Biochemist: The target is the siderophore-iron reductase FhuF from Pseudoalteromonas: MLPNLTPFFKQPYQAYARGVSLQSSHPTLDFAEFITSAHFVDHVTHFSRQQGVMRPRAQASVWHMHYTLSIFPSIIVSQSLLKISLPLQLHELSYEPKHMRILLPSQGSECLMDNTDSRYRGLLFDHLSPLHDCLQEQFGVKKRTLWSNCFYRLNDLFETIVQIVGPHPTLVTDRQILNHADNIAQLNNPLKFKTITCHDKNGHYQLRPECCLLHQREDGSYCHDCPKHKHHMHHVKARRHKTR

The starting binder is a 126-residue nanobody: EVQLVESGGGVVQPGGSLRLSCAASGFKFRNHEDHWVRQAPGKGPEWVSSIVSTGDEILYADSVKGRFTISRDNSKNTLYLQMNSLRPEDTALYYCARTDLISSRGTLGGIPVDYSSQGTLVTVSS

Folding the sequences together gives this model.
């Protein structure tokens, strides 16, 4: 856990903050070197095979869904609540494979510009984009699948953080801009998706923009919000007809 | 189909011990985070303990630290809670729960969970 996040991730929420730290008592690797190596392929493959996933594209997606769960809570609280720009450039990071933990050189510094772009550009373009390039090259997973995983995970965790710390204007603003802006920091926004809102007995929910391939795990089940789930196929077909 | 089935609840005197077990089926145990959560009569769910899939990072609620021990046996797909030095305030329905990466649509005791058991009753009384 980053030390300045302790007030937010108190009992019972400490597990949310495990994925980002300054120090480790376990073996670590240079992250930029690791993700381009054969050792990274072995790490992702081994992790995903423990869940019964044998196809390379799905192995990358399963690992990526866990990785984003591991790191995003600490990043959201640091950047949206504390207004800190975290040092997320891959070449500055160490990685602890045992717990899927990244090690930062520092807790970051206050952003000079108080806007979503300044807070989140490092995550999108200095961390996630080059990681997605490596995953696509090594596993053949589509970058659109990985960005859809990020869209789902960010939206899920923004909601969870509101439950932990209560509503906050910057959480609302950052989530809104990340979901809807055409550009972030003058670059094309990779998180801008068309979404379908569905309704069931429990209320409203959004479909994932792409299938995350988690249905290829040992239990073989599609997610409730999966666009490939037969329960949603009529909504997905209607959306595609509208986008001619 | 995913199932979590707990056992080992019962009635015990203050200062006594119980061991709860939670057997998992329908998926591999090692690829998940596991939790114990309890609910005392008339209260909301309270998180008790968590263990990572590797077994070497463990968290406890302050109210149970030093008295309770969480562990896993991956060969049996079983989660354990060893409860020592039990107190009347430990009386609750005890659940095992699991966090998976599929879809965390719910929480239990503030923890995002994909699956939970039905619960086993622990009563600590004279």
């Amino acid at each position: 856990m980053l030390p300045n996040l302790t007030p937010f991730f108190k009992q019972p929420y400490q597990a949310y903050a495990r994925g980002v730290s300054l120090q480790s008592s376990h073996p670590t690797l240079d992250f930029a070197e690791f993700i381009t190596s054969a050792h990274f392929v072995d790490h992702v493959t081994h992790f995903s095979r423990q869940q019964g996933v044998m196809r390379p594209r799905a192995q990358a997606s399963v690992w990526h869904m866990h990785y984003t769960l591991s790191i995003f809570p600490s990043i959201i609280v640091s950047q949206s609540l504390l207004k800190i720009s975290l040092p997320l450039q891959l070449h500055e990071l160490s990685y602890e494979p045992k717990h899927m933990r990244i090690l930062l050189p520092s807790q970051g510094s206050e952003c000079l510009m108080d806007n979503t772009d300044s807070r989140y550009r490092g995550l999108l373009f200095d961390h996630l984009s080059p990681l997605h390039d490596c995953l696509q090259e090594q596993f053949g997973v589509k970058k659109r699948t990985l960005w859809s995983n990020c869209f789902y995970r960010l939206n899920d965790l923004f909601e969870t953080i509101v439950q932990i710390v209560g509503p906050h204007p910057t959480l609302v603003t950052d989530r809104q801009i990340l979901n809807h802006a055409d550009n972030i920091a003058q670059l094309n926004n990779p998180l801008k998706f068309k979404t379908i809102t569905c309704h069931d007995k429990n209320g409203h929910y959004q479909l994932r923009p792409e299938c995350c391939l988690l249905h290829q795990r040992e239990d073989g089940s599609y997610c409730h919000d999966c666009p490939k789930h037969k329960h949603h196929m009529h909504h997905v077909k209607a959306r595609r007809h509208k986008t001619r | 189909e995913v199932q979590l089935v707990e056992s080992g609840g019962g009635v015990v005197q203050p200062g006594g011990s119980l061991r709860l077990s939670c057997a998992a089926s329908g998926f591999k145990f090692r690829n998940h985070e596991d939790h114990w959560v309890r609910q005392a009569p008339g209260k909301g769910p309270e998180w008790v303990s968590s263990i990572v899939s590797t077994g070497d990072e463990i968290l406890y609620a302050d109210s149970v630290k030093g008295r309770f021990t969480i562990s896993r046996d991956n060969s049996k797909n079983t989660l354990y809670l060893q409860m020592n030095s039990l107190r009347p305030e430990d009386t609750a329905l005890y659940y095992c729960a699991r966090t998976d990466l599929i879809s965390s649509r719910g929480t239990l005791g503030g923890i995002p969970v994909d699956y939970s058991s039905q619960g086993t009753l622990v009563t600590v009384s004279s």

Where do they meet?

Structural biologist: The nanobody's CDR loops form salt bridges with target Arg18, Lys98, Arg101 and Arg217, while CDR3 also rests against target Pro12, Tyr16, His66 and Leu69. Numbering runs sequentially along each chain, without an antibody scheme. All structures and binding changes here are computed, not measured.

Biochemist: Binder Asp56, in CDR2, forms a salt bridge with target Lys98 and a hydrogen bond with His99. Should I expect better or worse binding from Asp56Gln?

Structural biologist: Worse; predicted binding drops. No reliable pose emerges, but losing the negative charge beside the lysine is a likely cause.

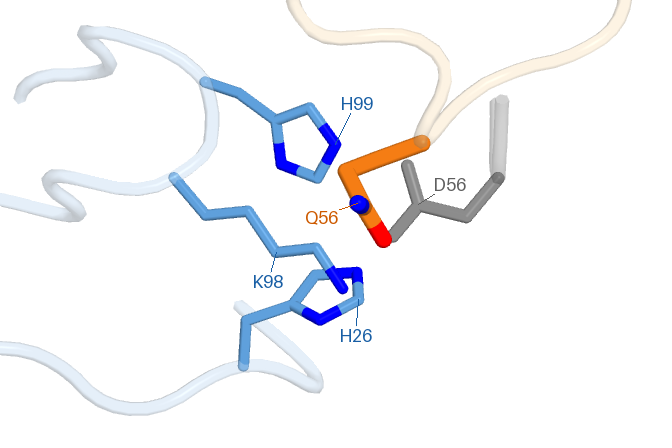
Asp56Gln is overlaid on the earlier design's pose, with the old side chain gray, the new one orange, and target His26, Lys98 and His99 blue. Dashes in these pictures mark polar contacts in a single prediction; the text follows the consensus of the predictions, so the two can differ.

Biochemist: Neighboring Glu57 lies against target His99 and pairs with Arg101. What does Glu57Leu do to binding?

Structural biologist: It is predicted to weaken it. The new contacts are uncertain, though leucine cannot form the salt bridge, which probably explains the loss.

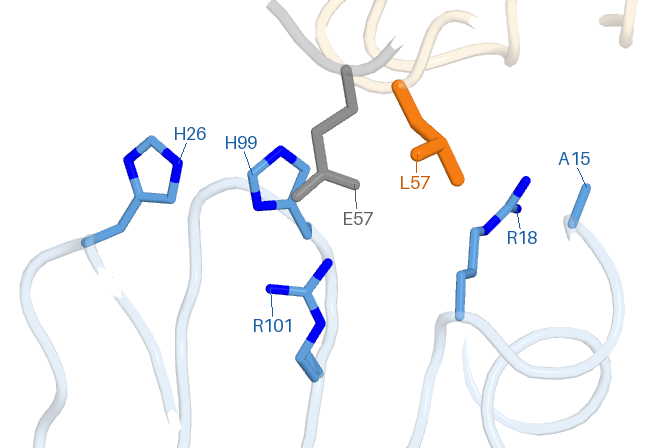
Glu57Leu is shown with target Arg18, His99 and Arg101.

Biochemist: Binder Val52 only grazes target Arg18 and His99. Does Val52Met help, or is it a liability?

Structural biologist: It's a predicted liability, so we keep the starting design. The candidate cannot be placed confidently; perhaps long, flexible methionine fits less well than compact valine.

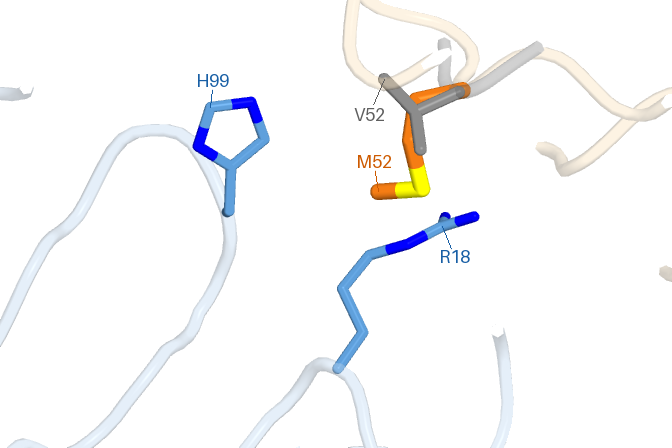
Val52Met is shown beside target Arg18 and His99.

Biochemist: Ser53, also in CDR2, has no stable target contact. If I ordered Ser53Glu, would it bind better or worse?

Structural biologist: Better, by prediction, making it the best design so far. Glu53 has no stable contact either, but binder Ile102 trades its contact with target Arg217 for Phe47 and Gln51. Extra negative charge may suit this basic site, though no direct interaction explains the gain.

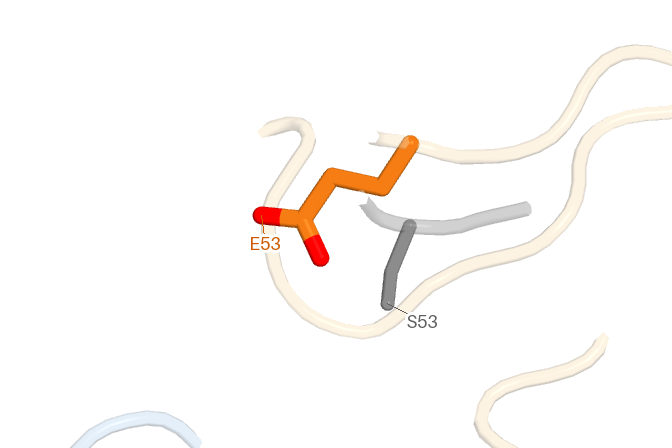
Ser53Glu is shown with no target residue close enough to draw.

Biochemist: We carry Glu53 forward. In CDR3, Pro112 rests on target Tyr16. What follows from Pro112Val?

Structural biologist: Computed binding becomes much weaker, with no dependable pose. Proline probably both fits against the aromatic ring and restrains the loop in a way valine cannot.

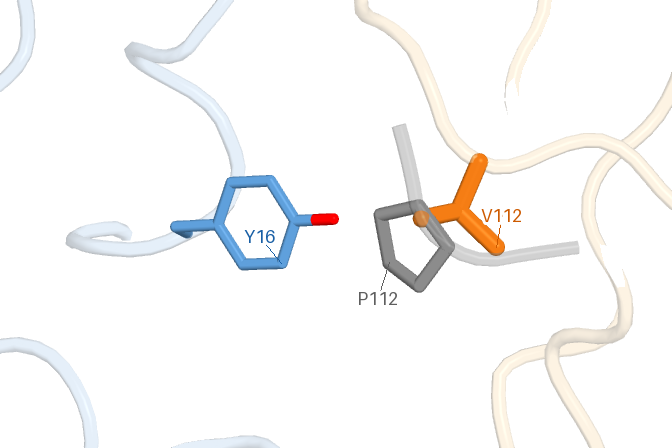
Pro112Val is shown with target Tyr16.

Biochemist: Glu33, in CDR1, makes a salt bridge with target Arg18. Is Glu33Trp an improvement or a liability?

Structural biologist: A liability in the predictions. Where tryptophan would sit is unclear, but its bulky, neutral ring seems a poor substitute for the charge pair.

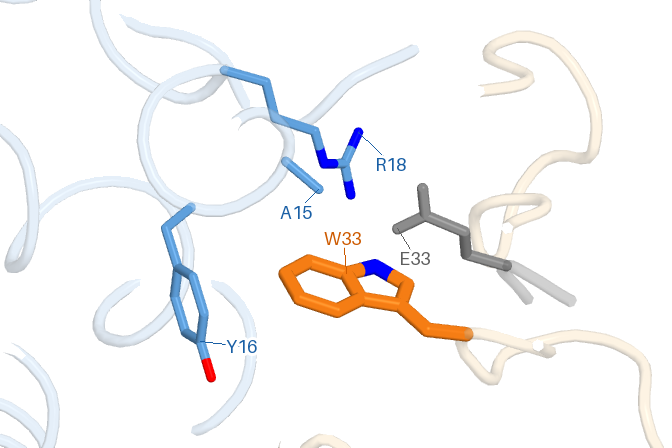
Glu33Trp is shown with target Ala15, Tyr16 and Arg18.

Biochemist: Binder Thr54 now leans on target Lys98. Would Thr54Ser bind better or worse than the best design so far?

Structural biologist: Far worse, according to the model, which finds no convincing pose. Serine keeps the hydroxyl but lacks the methyl group, suggesting that threonine's particular shape supports the packing or the CDR2 turn.

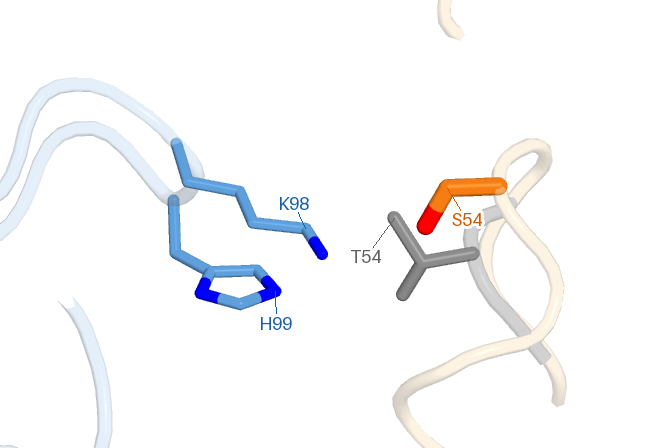
Thr54Ser is shown beside target Lys98 and His99.

Biochemist: His32, in CDR1, makes no consistent contact with the target. What consequence does His32Tyr have?

Structural biologist: Predicted binding becomes stronger, so it joins Glu53 in the best design so far. Tyr32 makes no consistent contact itself. Elsewhere, binder Asn31 gains a hydrogen bond to the backbone of target Gln50 and leaves Phe47. Binder Ile102 regains target Arg217, while binder Leu101 stops packing against target His66. The benefit may come indirectly, from how the loops settle.

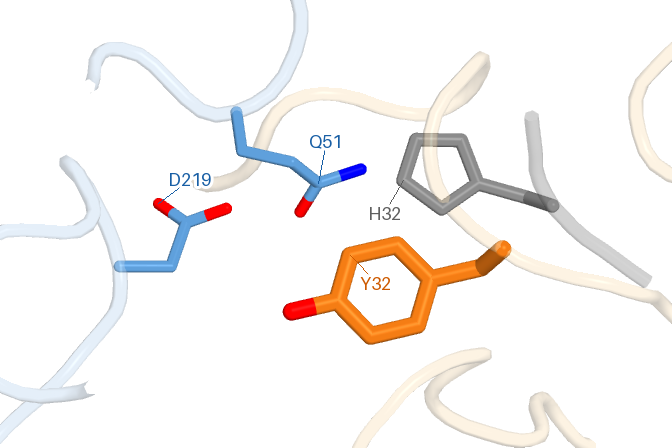
His32Tyr is shown with target Gln51 and Asp219.

Biochemist: Binder Leu59, at the end of CDR2, sits against target Gln14. Does Leu59Met help or hurt?

Structural biologist: It is predicted to hurt badly. Without a trustworthy pose, I can only infer that leucine's shape matters here, since methionine is hydrophobic too.

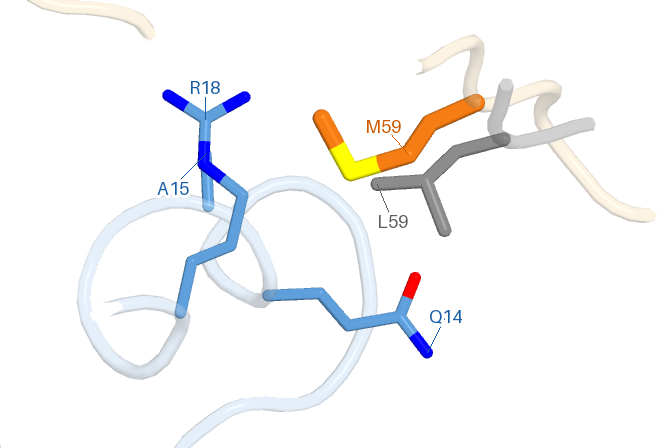
Leu59Met is shown with target Gln14, Ala15 and Arg18.

Biochemist: Would Leu59Ile, at that same contact with target Gln14, bind better or worse than the best design so far?

Structural biologist: Far worse; modelled binding drops sharply. Isoleucine still touches Gln14, and binder Leu101 even recovers its packing with target His66, so the contacts don't explain it. Branching nearer the backbone may be unfavorable.

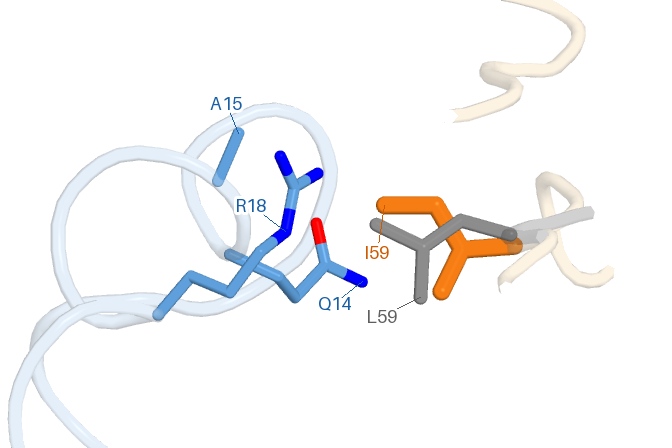
Leu59Ile is shown with target Gln14, Ala15 and Arg18.

Biochemist: In the best design so far, binder Thr54 just brushes target His99. What effect does Thr54Leu have?

Structural biologist: Expected binding becomes much weaker, and the pose is unresolved. With both smaller serine and larger leucine faring badly, threonine may be shaping the loop more than gripping the target.

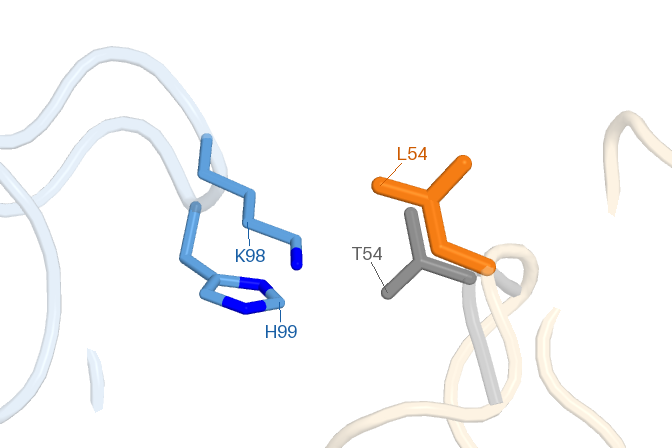
Thr54Leu is shown beside target Lys98 and His99.

Biochemist: Gly110, in CDR3, lightly touches target Pro12 and Tyr13. Is Gly110Phe an asset or a liability?

Structural biologist: A serious predicted liability. Phenylalanine does pack against both residues, but binder Ile111 loses its contact with target Pro12. The ring may displace its neighbor, or the loop may need glycine's backbone freedom.

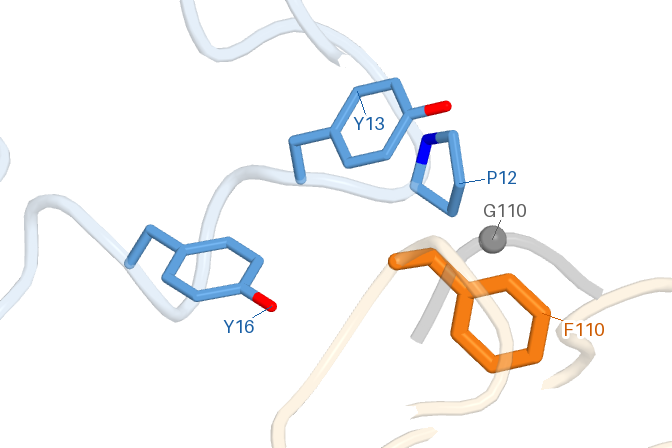
Gly110Phe is shown with target Pro12, Tyr13 and Tyr16.

Biochemist: Ser104, in the same loop, hydrogen-bonds to target Asp156. If I ordered Ser104Tyr, would binding be better or worse?

Structural biologist: Better; computed binding improves, and the mutation is kept. Tyrosine gives up that hydrogen bond and lies against target Tyr16 and Leu69. Covering this aromatic and aliphatic surface probably outweighs the lost polar contact.

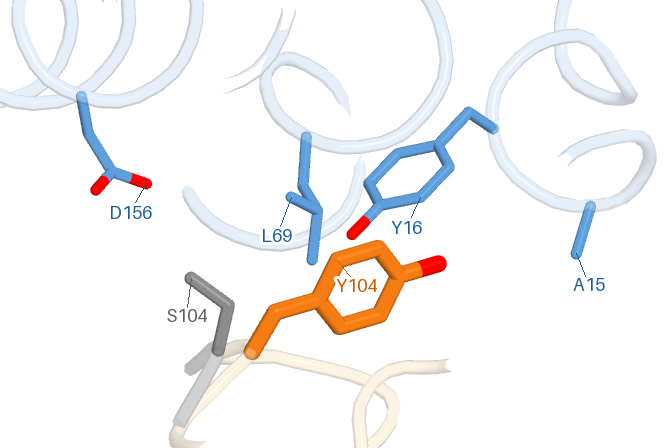
Ser104Tyr is shown with target Tyr16, Leu69 and Asp156.

Biochemist: Binder Ile102 now nestles among target Phe47, Gln51, Val62, Leu214 and Arg217, with a backbone hydrogen bond to Arg153. What does Ile102Asp do?

Structural biologist: Predicted binding becomes far weaker, with no reliable placement. Despite the nearby arginines, this pocket is substantially hydrophobic, so aspartate probably sacrifices packing and pays to shed its water.

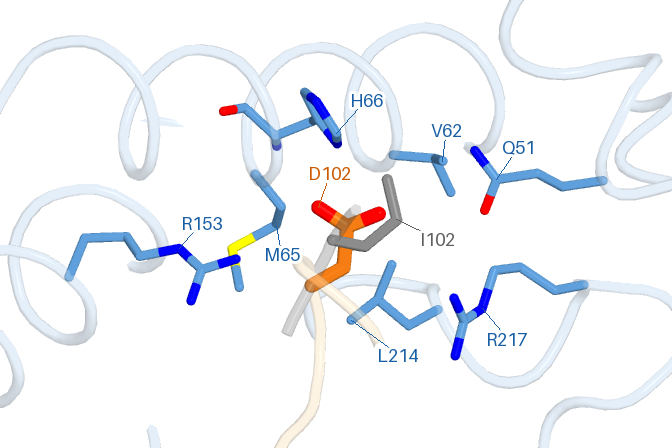
Ile102Asp is shown with target Gln51, Val62, Arg153, Leu214 and Arg217.

Biochemist: Which candidate is best overall?

Structural biologist: The one combining Ser53Glu, His32Tyr and Ser104Tyr. It has a confidently modelled interface and is predicted to bind far better than the start. Its sequence is: EVQLVESGGGVVQPGGSLRLSCAASGFKFRNYEDHWVRQAPGKGPEWVSSIVETGDEILYADSVKGRFTISRDNSKNTLYLQMNSLRPEDTALYYCARTDLISYRGTLGGIPVDYSSQGTLVTVSS

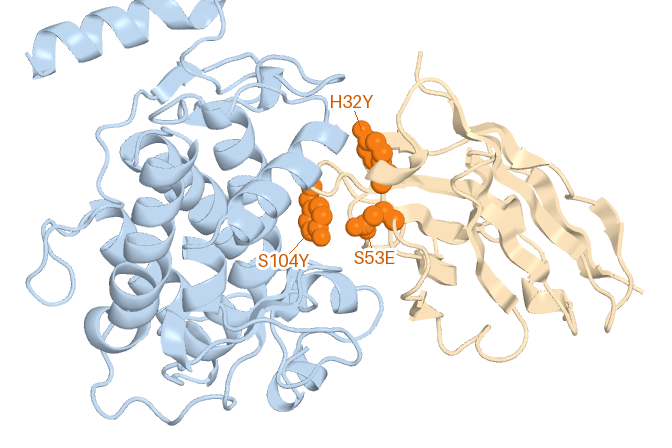
The whole final complex is shown with the target pale blue, the binder pale orange, and side chains that differ from the start as orange spheres.

Biochemist: So what does this target want from a binder?

Structural biologist: The predictions favor acidic side chains facing its basic ones: binder Glu33, Asp56 and Glu57 opposite target Arg18, Lys98 and Arg101, respectively. Binder Asp100 also pairs with target Arg217, and binder Lys28 with target Glu218, though no mutation tests either.

In CDR3, they favor hydrophobic Ile102 in the pocket around target Phe47 and Val62, aromatic Tyr104 against target Tyr16 and Leu69, and Pro112 beside that same target tyrosine. Binder Tyr32 and Glu53 appear to help indirectly.

They disfavor neutralizing the tested salt bridges, putting aspartate in the pocket, or assuming a similar side chain will do at binder Val52, Thr54 or Leu59. They also favor keeping Gly110, where added bulk makes new contacts yet greatly weakens predicted binding.